Redesigning a nanobody against an ASCH domain protein

Our target is an ASCH domain-containing protein from Eubacteriales, possibly just one domain of it: MRTVLLSLKPEVFQNVLSGKKIYEHRKVFPDGPVTAYIYISRPVQALAGIMYLRNKKEIIEWEKTYKDDCTALERIDEYLKHHKVAMEIQKFQNTTSVSLDKIKKVFSK

Our starting binder is this nanobody, numbered sequentially along the chain: QVQLVESGGGLVQAEGSLRLSCLVSGDSLSNYIVGWYRQAPGKQREFVARINLVGGTDYADSVRGRFTISKDNSKKTLYLQMGSLQPEDTAVYYCRLGWASGYWGQGTQVTVSS

Predicted complex (target, then binder):
Amino acid sequence: MRTVLLSLKPEVFQNVLSGKKIYEHRKVFPDGPVTAYIYISRPVQALAGIMYLRNKKEIIEWEKTYKDDCTALERIDEYLKHHKVAMEIQKFQNTTSVSLDKIKKVFSK
Amino acid sequence: QVQLVESGGGLVQAEGSLRLSCLVSGDSLSNYIVGWYRQAPGKQREFVARINLVGGTDYADSVRGRFTISKDNSKKTLYLQMGSLQPEDTAVYYCRLGWASGYWGQGTQVTVSS
């Protein structure tokens, strides 16, 4: 199990909460499940909670899955410009907001 | 381990009402997007209703205005109140937690007779 800090823009975080965003996309993820502390960027600047991620997938492989869906293929090509892997969002546990200074102490020693 | 158990299904006359329940064990409902899906014979499983993490609700067009989703976090229970039922609502109803892959119950049969 790997623990990471991920920064999300407020609107991206709202898409997770609403269910519009079901995958987290990155250039790299560790193999196996990931526990991600979610920091919300400006203007919120707070720890929002813990996102549990699993089932890493290579984004390029989605071109086979959606080969007959031109709209999906266009979105996949946009993701591939900056990202390589995606992980499924399994669970989100809301926590009390934590100041930026506290987060920096935990992760930037 | 998260487990989901649906109940409250059965046979009901057209225009009748029914309330489904889904008891969740092993975790808090507040950690997931929660919802109901259904599968009629010979059809693909389809979305019915959902509550997101900020309490917003969403419904399939075919049930909007007739069905109401709700939850009680303290009782770890998700509900579906179904009104004005029609034969086309006949299906196995499943509760679900999650985003992409999720946890599913085993389903409860709802049969609406004319």

Every structure here is computed, and every statement about binding is inferred from those models rather than measured.

We begin with S30T and S101A. In the binder's CDR1, Ser30 grazes target Phe92, while in CDR3, Ser101 hydrogen-bonds to target Glu88. All told, this mutant is predicted to bind more strongly, and it becomes our template, the design we build on. Thr30 still only grazes Phe92. Ala101 gives up the serine's bond but rests against target Arg54, Glu88 and Gln90, and both it and binder Ala100 gain backbone hydrogen bonds with target Ile89. Closer pairing with that strand probably explains the gain, though the two substitutions arrive together.

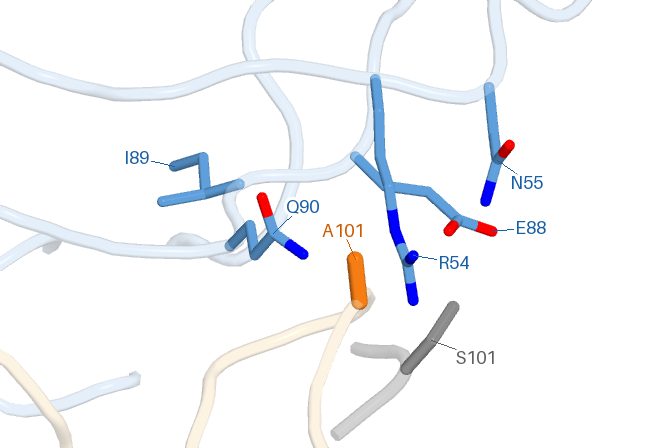
S101A near target Arg54, Glu88, Ile89 and Gln90, with the old side chain gray, the new one orange and the target blue. In every panel, a dashed line is a polar contact in that particular model; the discussion ignores those that don't recur across predictions.

Next we rewrite CDR3 with W99I, A100N and A101L. Trp99 hydrogen-bonds to the backbone of target Val16 and lies against Val16, Ile22 and Ile89 through Phe92. Ala100 touches target Ile22, Tyr23 and Glu88, and both alanines pair with Ile89. When these substitutions are modeled, the complex is greatly destabilized, so we keep the template. No reliable pose emerges. Isoleucine lacks tryptophan's broad ring and its NH donor, a plausible cause, but the bulkier neighbors may also contribute.

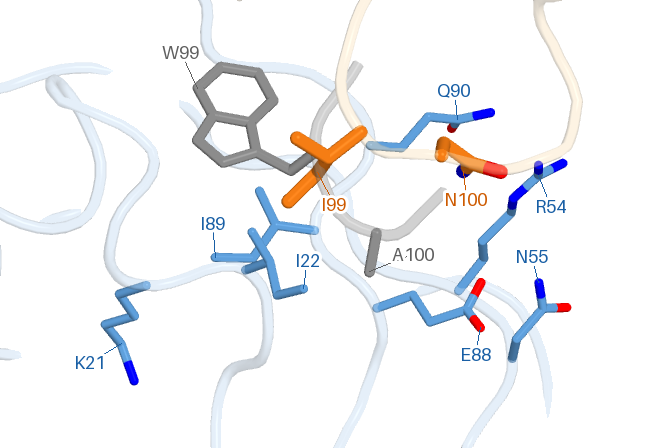
W99I and A100N overlaid on the template's pose, near target Ile22, Glu88, Ile89 and Gln90.

Now take D27P, L53F and G102F, one in each CDR. Asp27 forms a salt bridge with target Lys91. Leu53 touches target Leu17 and Phe92 and shares a backbone hydrogen bond with Leu17, while Gly102's backbone bonds to target Arg54. Relative to the template, this is predicted to be a far poorer binder, and we set it aside. Its placement is uncertain. Proline removes the charge, and either phenylalanine could crowd its surroundings.

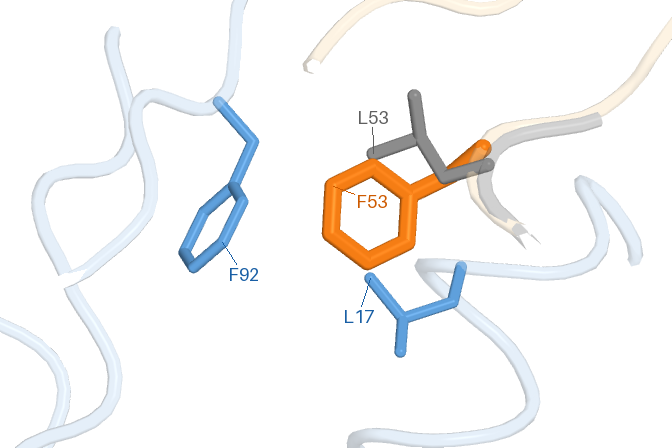
L53F overlaid on the template's pose, beside target Leu17 and Phe92.

Consider Y32F, V54T and A101Y. Binder Tyr32 lies against target Lys91, binder Val54 against target Leu17, and Ala101 against target Arg54, Glu88 and Gln90. This mutant is thought to leave the nanobody better able to bind, and all three substitutions enter the template. Each new residue keeps its predecessor's partners, and Tyr101 retains the backbone bond to Ile89. Its ring may cover more of those long polar side chains than a methyl group can, but the unchanged contacts don't tell us which substitution helps.

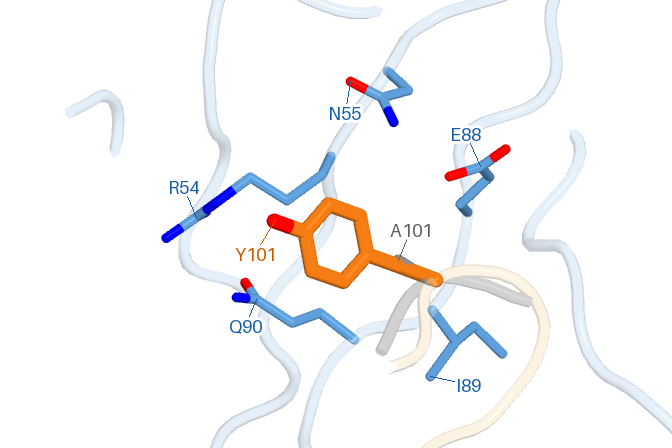
A101Y beside target Arg54, Glu88, Ile89 and Gln90.

We turn to N31T, F32L and N52T. In CDR1, Asn31 touches target Lys91 and Gln93 and bonds backbone to backbone with Phe92, while Phe32 rests on Lys91. In CDR2, Asn52 meets target Ser18. Altogether, the mutant is expected to bind much more weakly, and the template stands. We get no trustworthy pose. Leucine may support the lysine's hydrocarbon stem less well than a flat ring, or the branched threonines may disturb their loops.

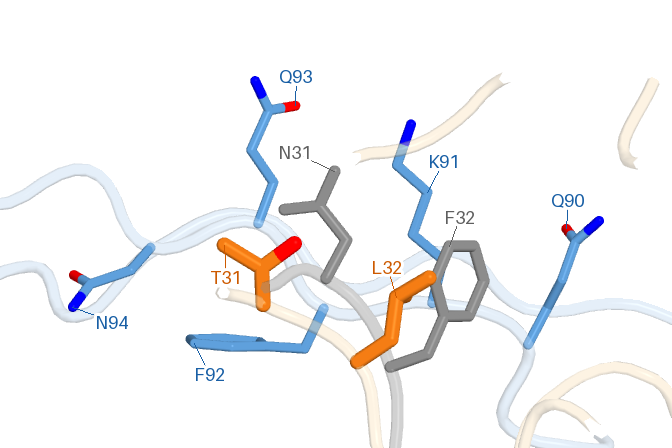
N31T and F32L overlaid on the template's pose, near target Lys91, Phe92 and Gln93.

What about N52Y with W99Q? Asn52 sits against Ser18 on the target's helix, and Trp99 spans the space between that helix and the strand carrying Ile89. With this pair modeled, the complex is strongly destabilized, and neither is kept. The model cannot settle on a binding arrangement. Glutamine can still donate a hydrogen bond but offers little nonpolar surface, and tyrosine may be too large beside Ser18.

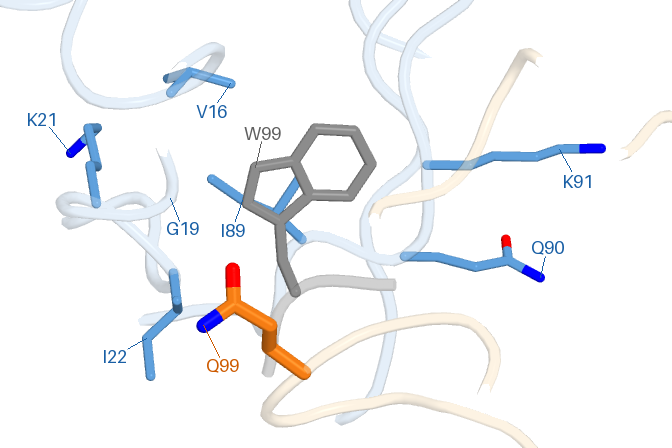
W99Q among target Val16, Ile22, Ile89, Gln90 and Lys91.

Then come D27A and L53F, at the salt bridge to target Lys91 and the contact with target Leu17 and Phe92. The pair makes the nanobody a much poorer predicted binder than the template, which we retain. There is no dependable pose. Gly102 is intact this time, so losing the acid and enlarging Leu53 appear sufficient together, though we cannot separate them.

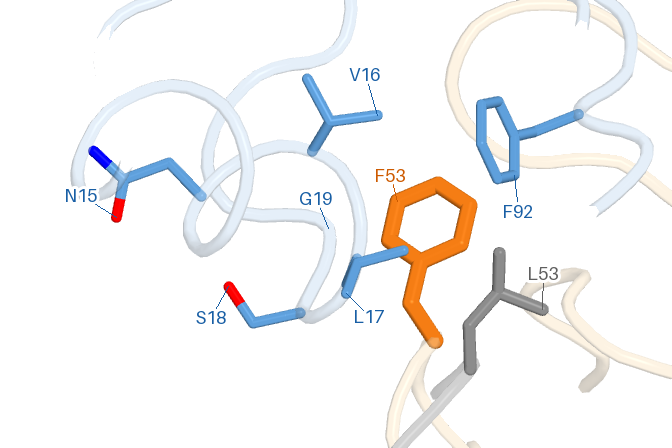
L53F overlaid on the template's pose, near target Val16, Leu17, Ser18 and Phe92.

Our next mutant carries I33Y, W99N and Y101W. Ile33 in CDR1 only brushes target Val16 through Gly19, Trp99 bridges helix and strand, and Tyr101 covers target Arg54, Glu88 and Gln90. We expect this combination to leave the binder far less able to bind, and we drop it. Its position on the target is unresolved. Asparagine is probably too small and polar to replace Trp99, and larger rings elsewhere do not appear to compensate.

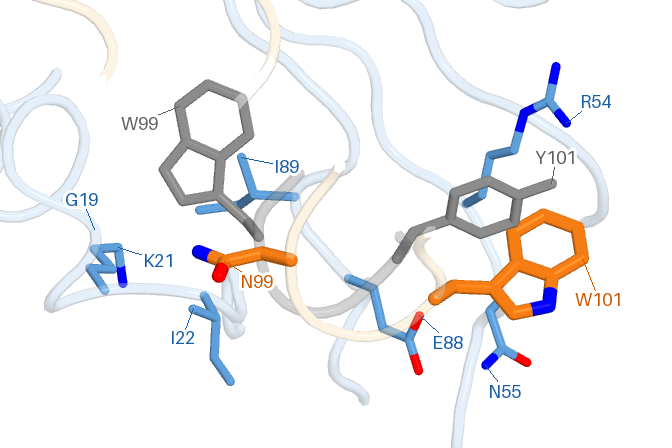
W99N and Y101W near target Ile22, Arg54, Glu88 and Ile89.

Now we try W99F and Y101R, replacing the tryptophan that bonds to target Val16 and the tyrosine lying over target Glu88. On balance, this mutant is predicted to bind far more weakly, so the template stays. Here we have a pose to inspect. Phe99 keeps most of the packing but loses the Val16 hydrogen bond and the Phe92 contact. Arg101 forms a salt bridge with Glu88, yet comes close to the like charge of target Lys57. Binder Ile33 gains contact with target Gly19, but Ala100 loses Tyr23, and neither 100 nor 101 bonds to Ile89 any longer. One new salt bridge apparently cannot repay those losses.

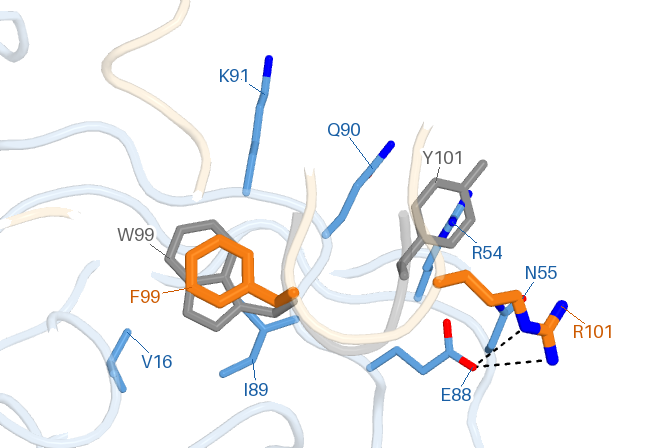
W99F and Y101R near target Val16, Arg54, Glu88, Ile89 and Lys91.

Suppose we combine N31W with W99F and Y101R. Alongside those two CDR3 sites, we are changing the asparagine that touches target Lys91 and Gln93. In the model, the complex is severely destabilized relative to the template, and nothing carries forward. The pair alone yields a credible pose and this mutant does not, which suggests that tryptophan is a poor fit at position 31.

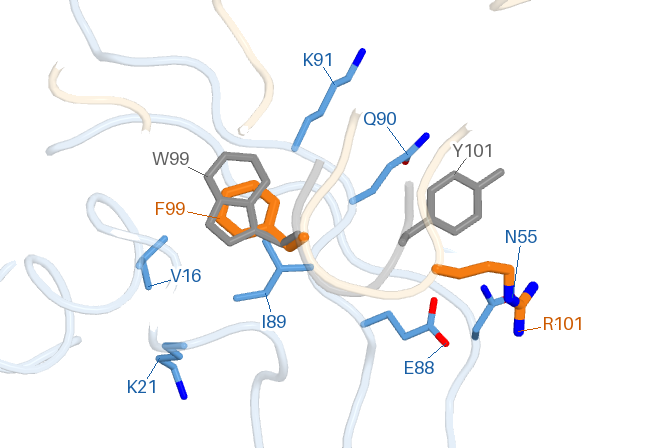
W99F and Y101R near target Val16, Glu88, Ile89, Gln90 and Lys91.

We move to Y101D and Y103P. Both CDR3 tyrosines meet target Gln90, Tyr101 by packing and Tyr103 through a hydrogen bond. Compared with the template, this is computed to be a far poorer binder, and we leave it behind. No convincing pose is found. Aspartate would bring negative charge near target Glu88, while proline removes the hydrogen-bonding side chain and constrains the loop.

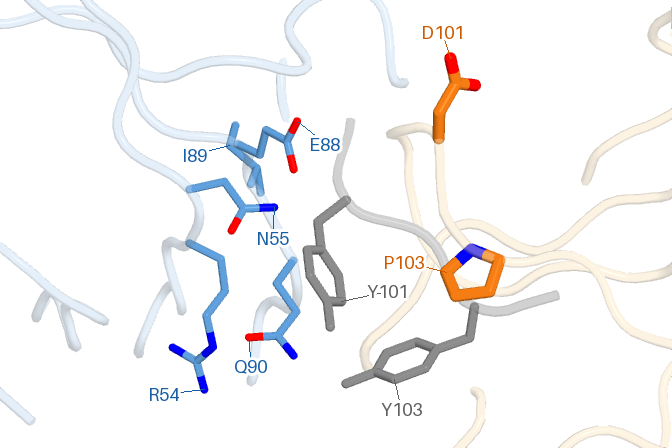
Y101D and Y103P overlaid on the template's pose, near target Arg54, Glu88 and Gln90.

Take D27N, I33D and A100G. Asp27 pairs with target Lys91, Ile33 skims the end of the target's helix, and Ala100 nestles against target Ile22, Tyr23 and Glu88. These substitutions are thought to leave the binder much less able to bind, so the template is unchanged. We cannot place the mutant reliably. Asparagine neutralizes the salt bridge, aspartate adds charge near nonpolar residues, and glycine removes a packing methyl; any of these could matter.

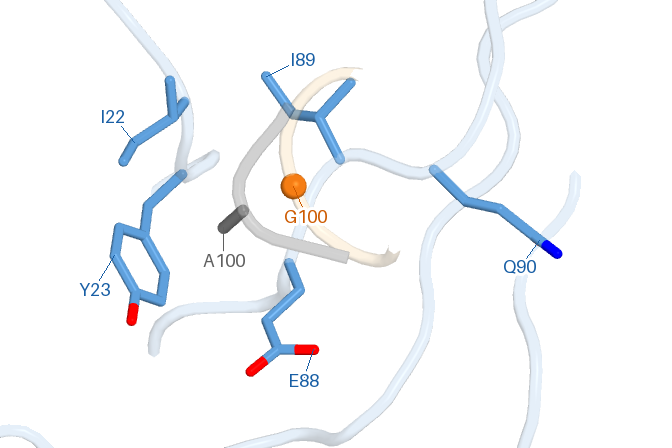
A100G overlaid on the template's pose, beside target Ile22, Tyr23, Glu88 and Ile89.

Here are L53A and Y103R. Leu53 sits against target Leu17 and Phe92, and Tyr103 bonds to target Gln90. All told, the predicted binding is much weaker, and we discard the pair. The docking is again uncertain. Alanine probably leaves a hydrophobic patch underfilled. With the phenylalanine mutants, that hints that leucine is a suitable size, although position 53 never changes alone.

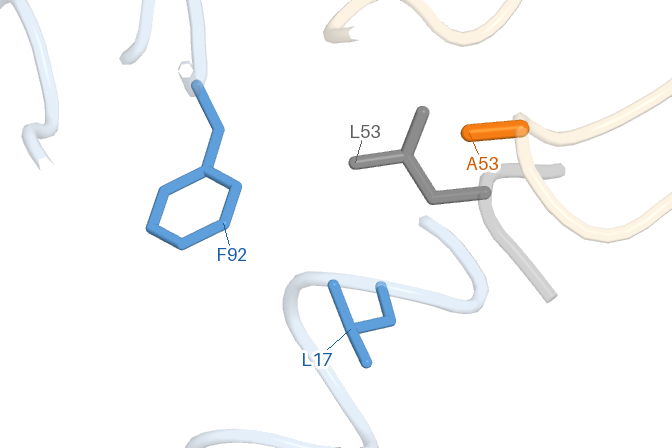
L53A overlaid on the template's pose, beside target Leu17 and Phe92.

Back in CDR3, we have W99L and Y101N, at the ring reaching target Val16 and Ile22 and the ring covering target Arg54 and Gln90. When these are modeled, the complex loses a great deal of stability, and we stay with the template. No pose is well supported. Both replacements shrink the available surface, and leucine, though hydrophobic, cannot supply tryptophan's hydrogen bond.

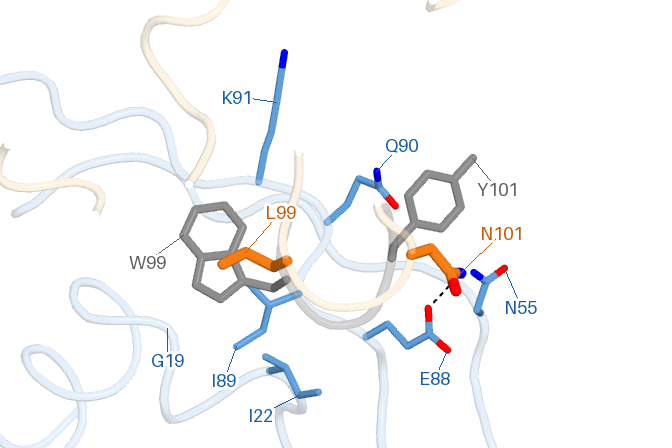
W99L and Y101N near target Ile22, Glu88, Ile89, Gln90 and Lys91.

Consider D27N with G98L. Asp27 is the partner of target Lys91, and Gly98 in CDR3 makes only glancing contact with target Gln90. Against the template, this makes a far poorer binder in the prediction, and it is not adopted. Without a reliable pose, we can only suspect the lost charge, or a leucine crowding the loop just before Trp99.

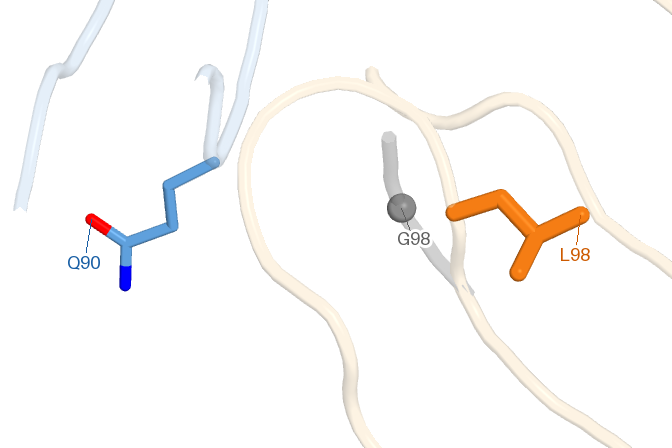
G98L overlaid on the template's pose, beside target Gln90.

Now look at N31G, A100G and Y101H. Asn31 touches target Lys91 and Gln93, while Ala100 and Tyr101 lie along the target strand and bond to Ile89. The mutant is thought to be far less able to bind, and the template holds. This time we can see what changes. Gly31 keeps its backbone bond with Phe92 but loses the packing, and binder Thr30 gains a backbone hydrogen bond to Gln93. Gly100 merely brushes Ile22, His101 scarcely reaches Glu88, and both Ile89 bonds disappear. Even backbone pairing seems to depend on side chains holding the loop in place.

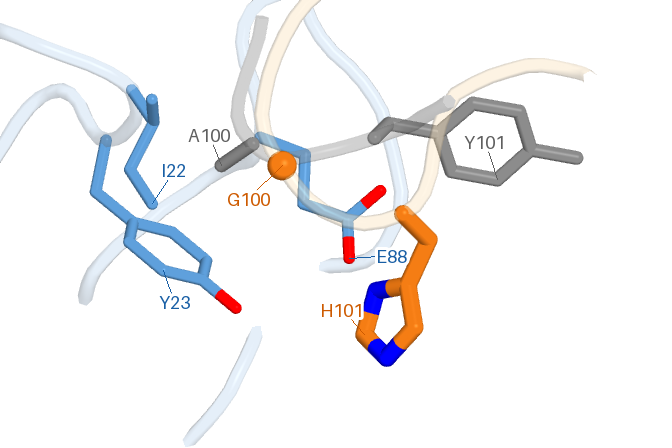
Y101H and A100G near target Ile22, Tyr23 and Glu88, with the template laid onto the mutant's pose.

We come to N31D, F32L and Y101R. Asn31 and Phe32 both touch target Lys91, and Tyr101 rests on target Arg54, Glu88 and Gln90. Overall, this mutant is predicted to bind much more weakly, and we keep the template. The new charges might seem to complement Lys91 and Glu88, but no secure pose results. Arginine may again meet nearby positive charge, and the ring at position 32 is gone too.

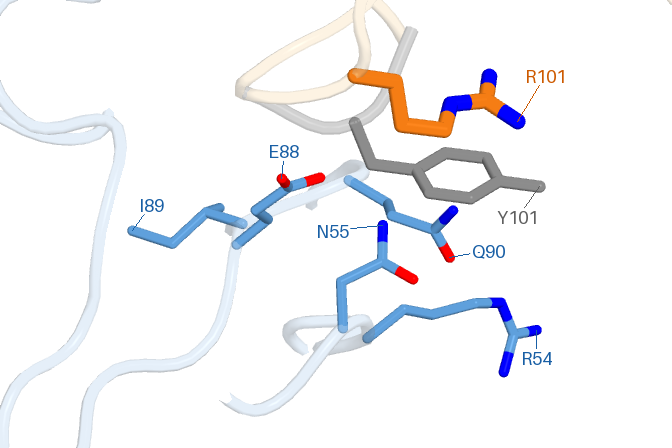
Y101R beside target Arg54, Glu88, Ile89 and Gln90.

Our best design, then, is the fourth mutant, carrying S30T, Y32F, V54T and S101Y relative to the start. It is predicted to bind far better than the starting nanobody, with moderate confidence in its interface.

Its sequence is: QVQLVESGGGLVQAEGSLRLSCLVSGDSLTNFIVGWYRQAPGKQREFVARINLTGGTDYADSVRGRFTISKDNSKKTLYLQMGSLQPEDTAVYYCRLGWAYGYWGQGTQVTVSS

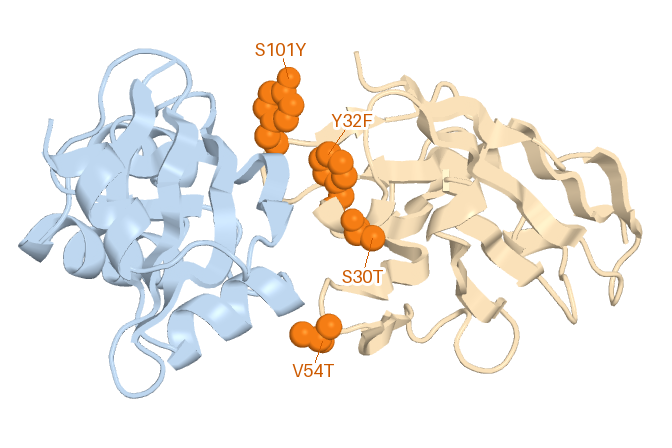
The whole final complex, with the target pale blue, the binder pale orange and side chains that differ from the start as orange spheres.

So what does this target want? The predictions favor a binder that follows the strand from Glu88 to Gln93 and also reaches the helix at Val16 to Ser18. At the center, they favor tryptophan at binder position 99, which combines broad packing with a hydrogen bond to Val16. Beside it, they favor alanine at 100 and tyrosine at 101, both pairing through the backbone with target Ile89, and Tyr103 bonding to target Gln90.

Around target Lys91, the favored arrangement is an acid at binder position 27, asparagine at 31 and an aromatic ring at 32. Against the helix, it is a medium-sized hydrophobic residue, Leu53, flanked by compact Asn52 and Thr54.

The models argue against shrinking Trp99, removing the charge at 27, putting glycine at 100 or putting either charge at 101, where the target presents both acidic and basic neighbors. Because every mutant changes several residues, these preferences are inferences from combinations. The most consistent theme is that the predictions favor CDR3 lying close along the target's strand, with its backbone hydrogen bonds intact.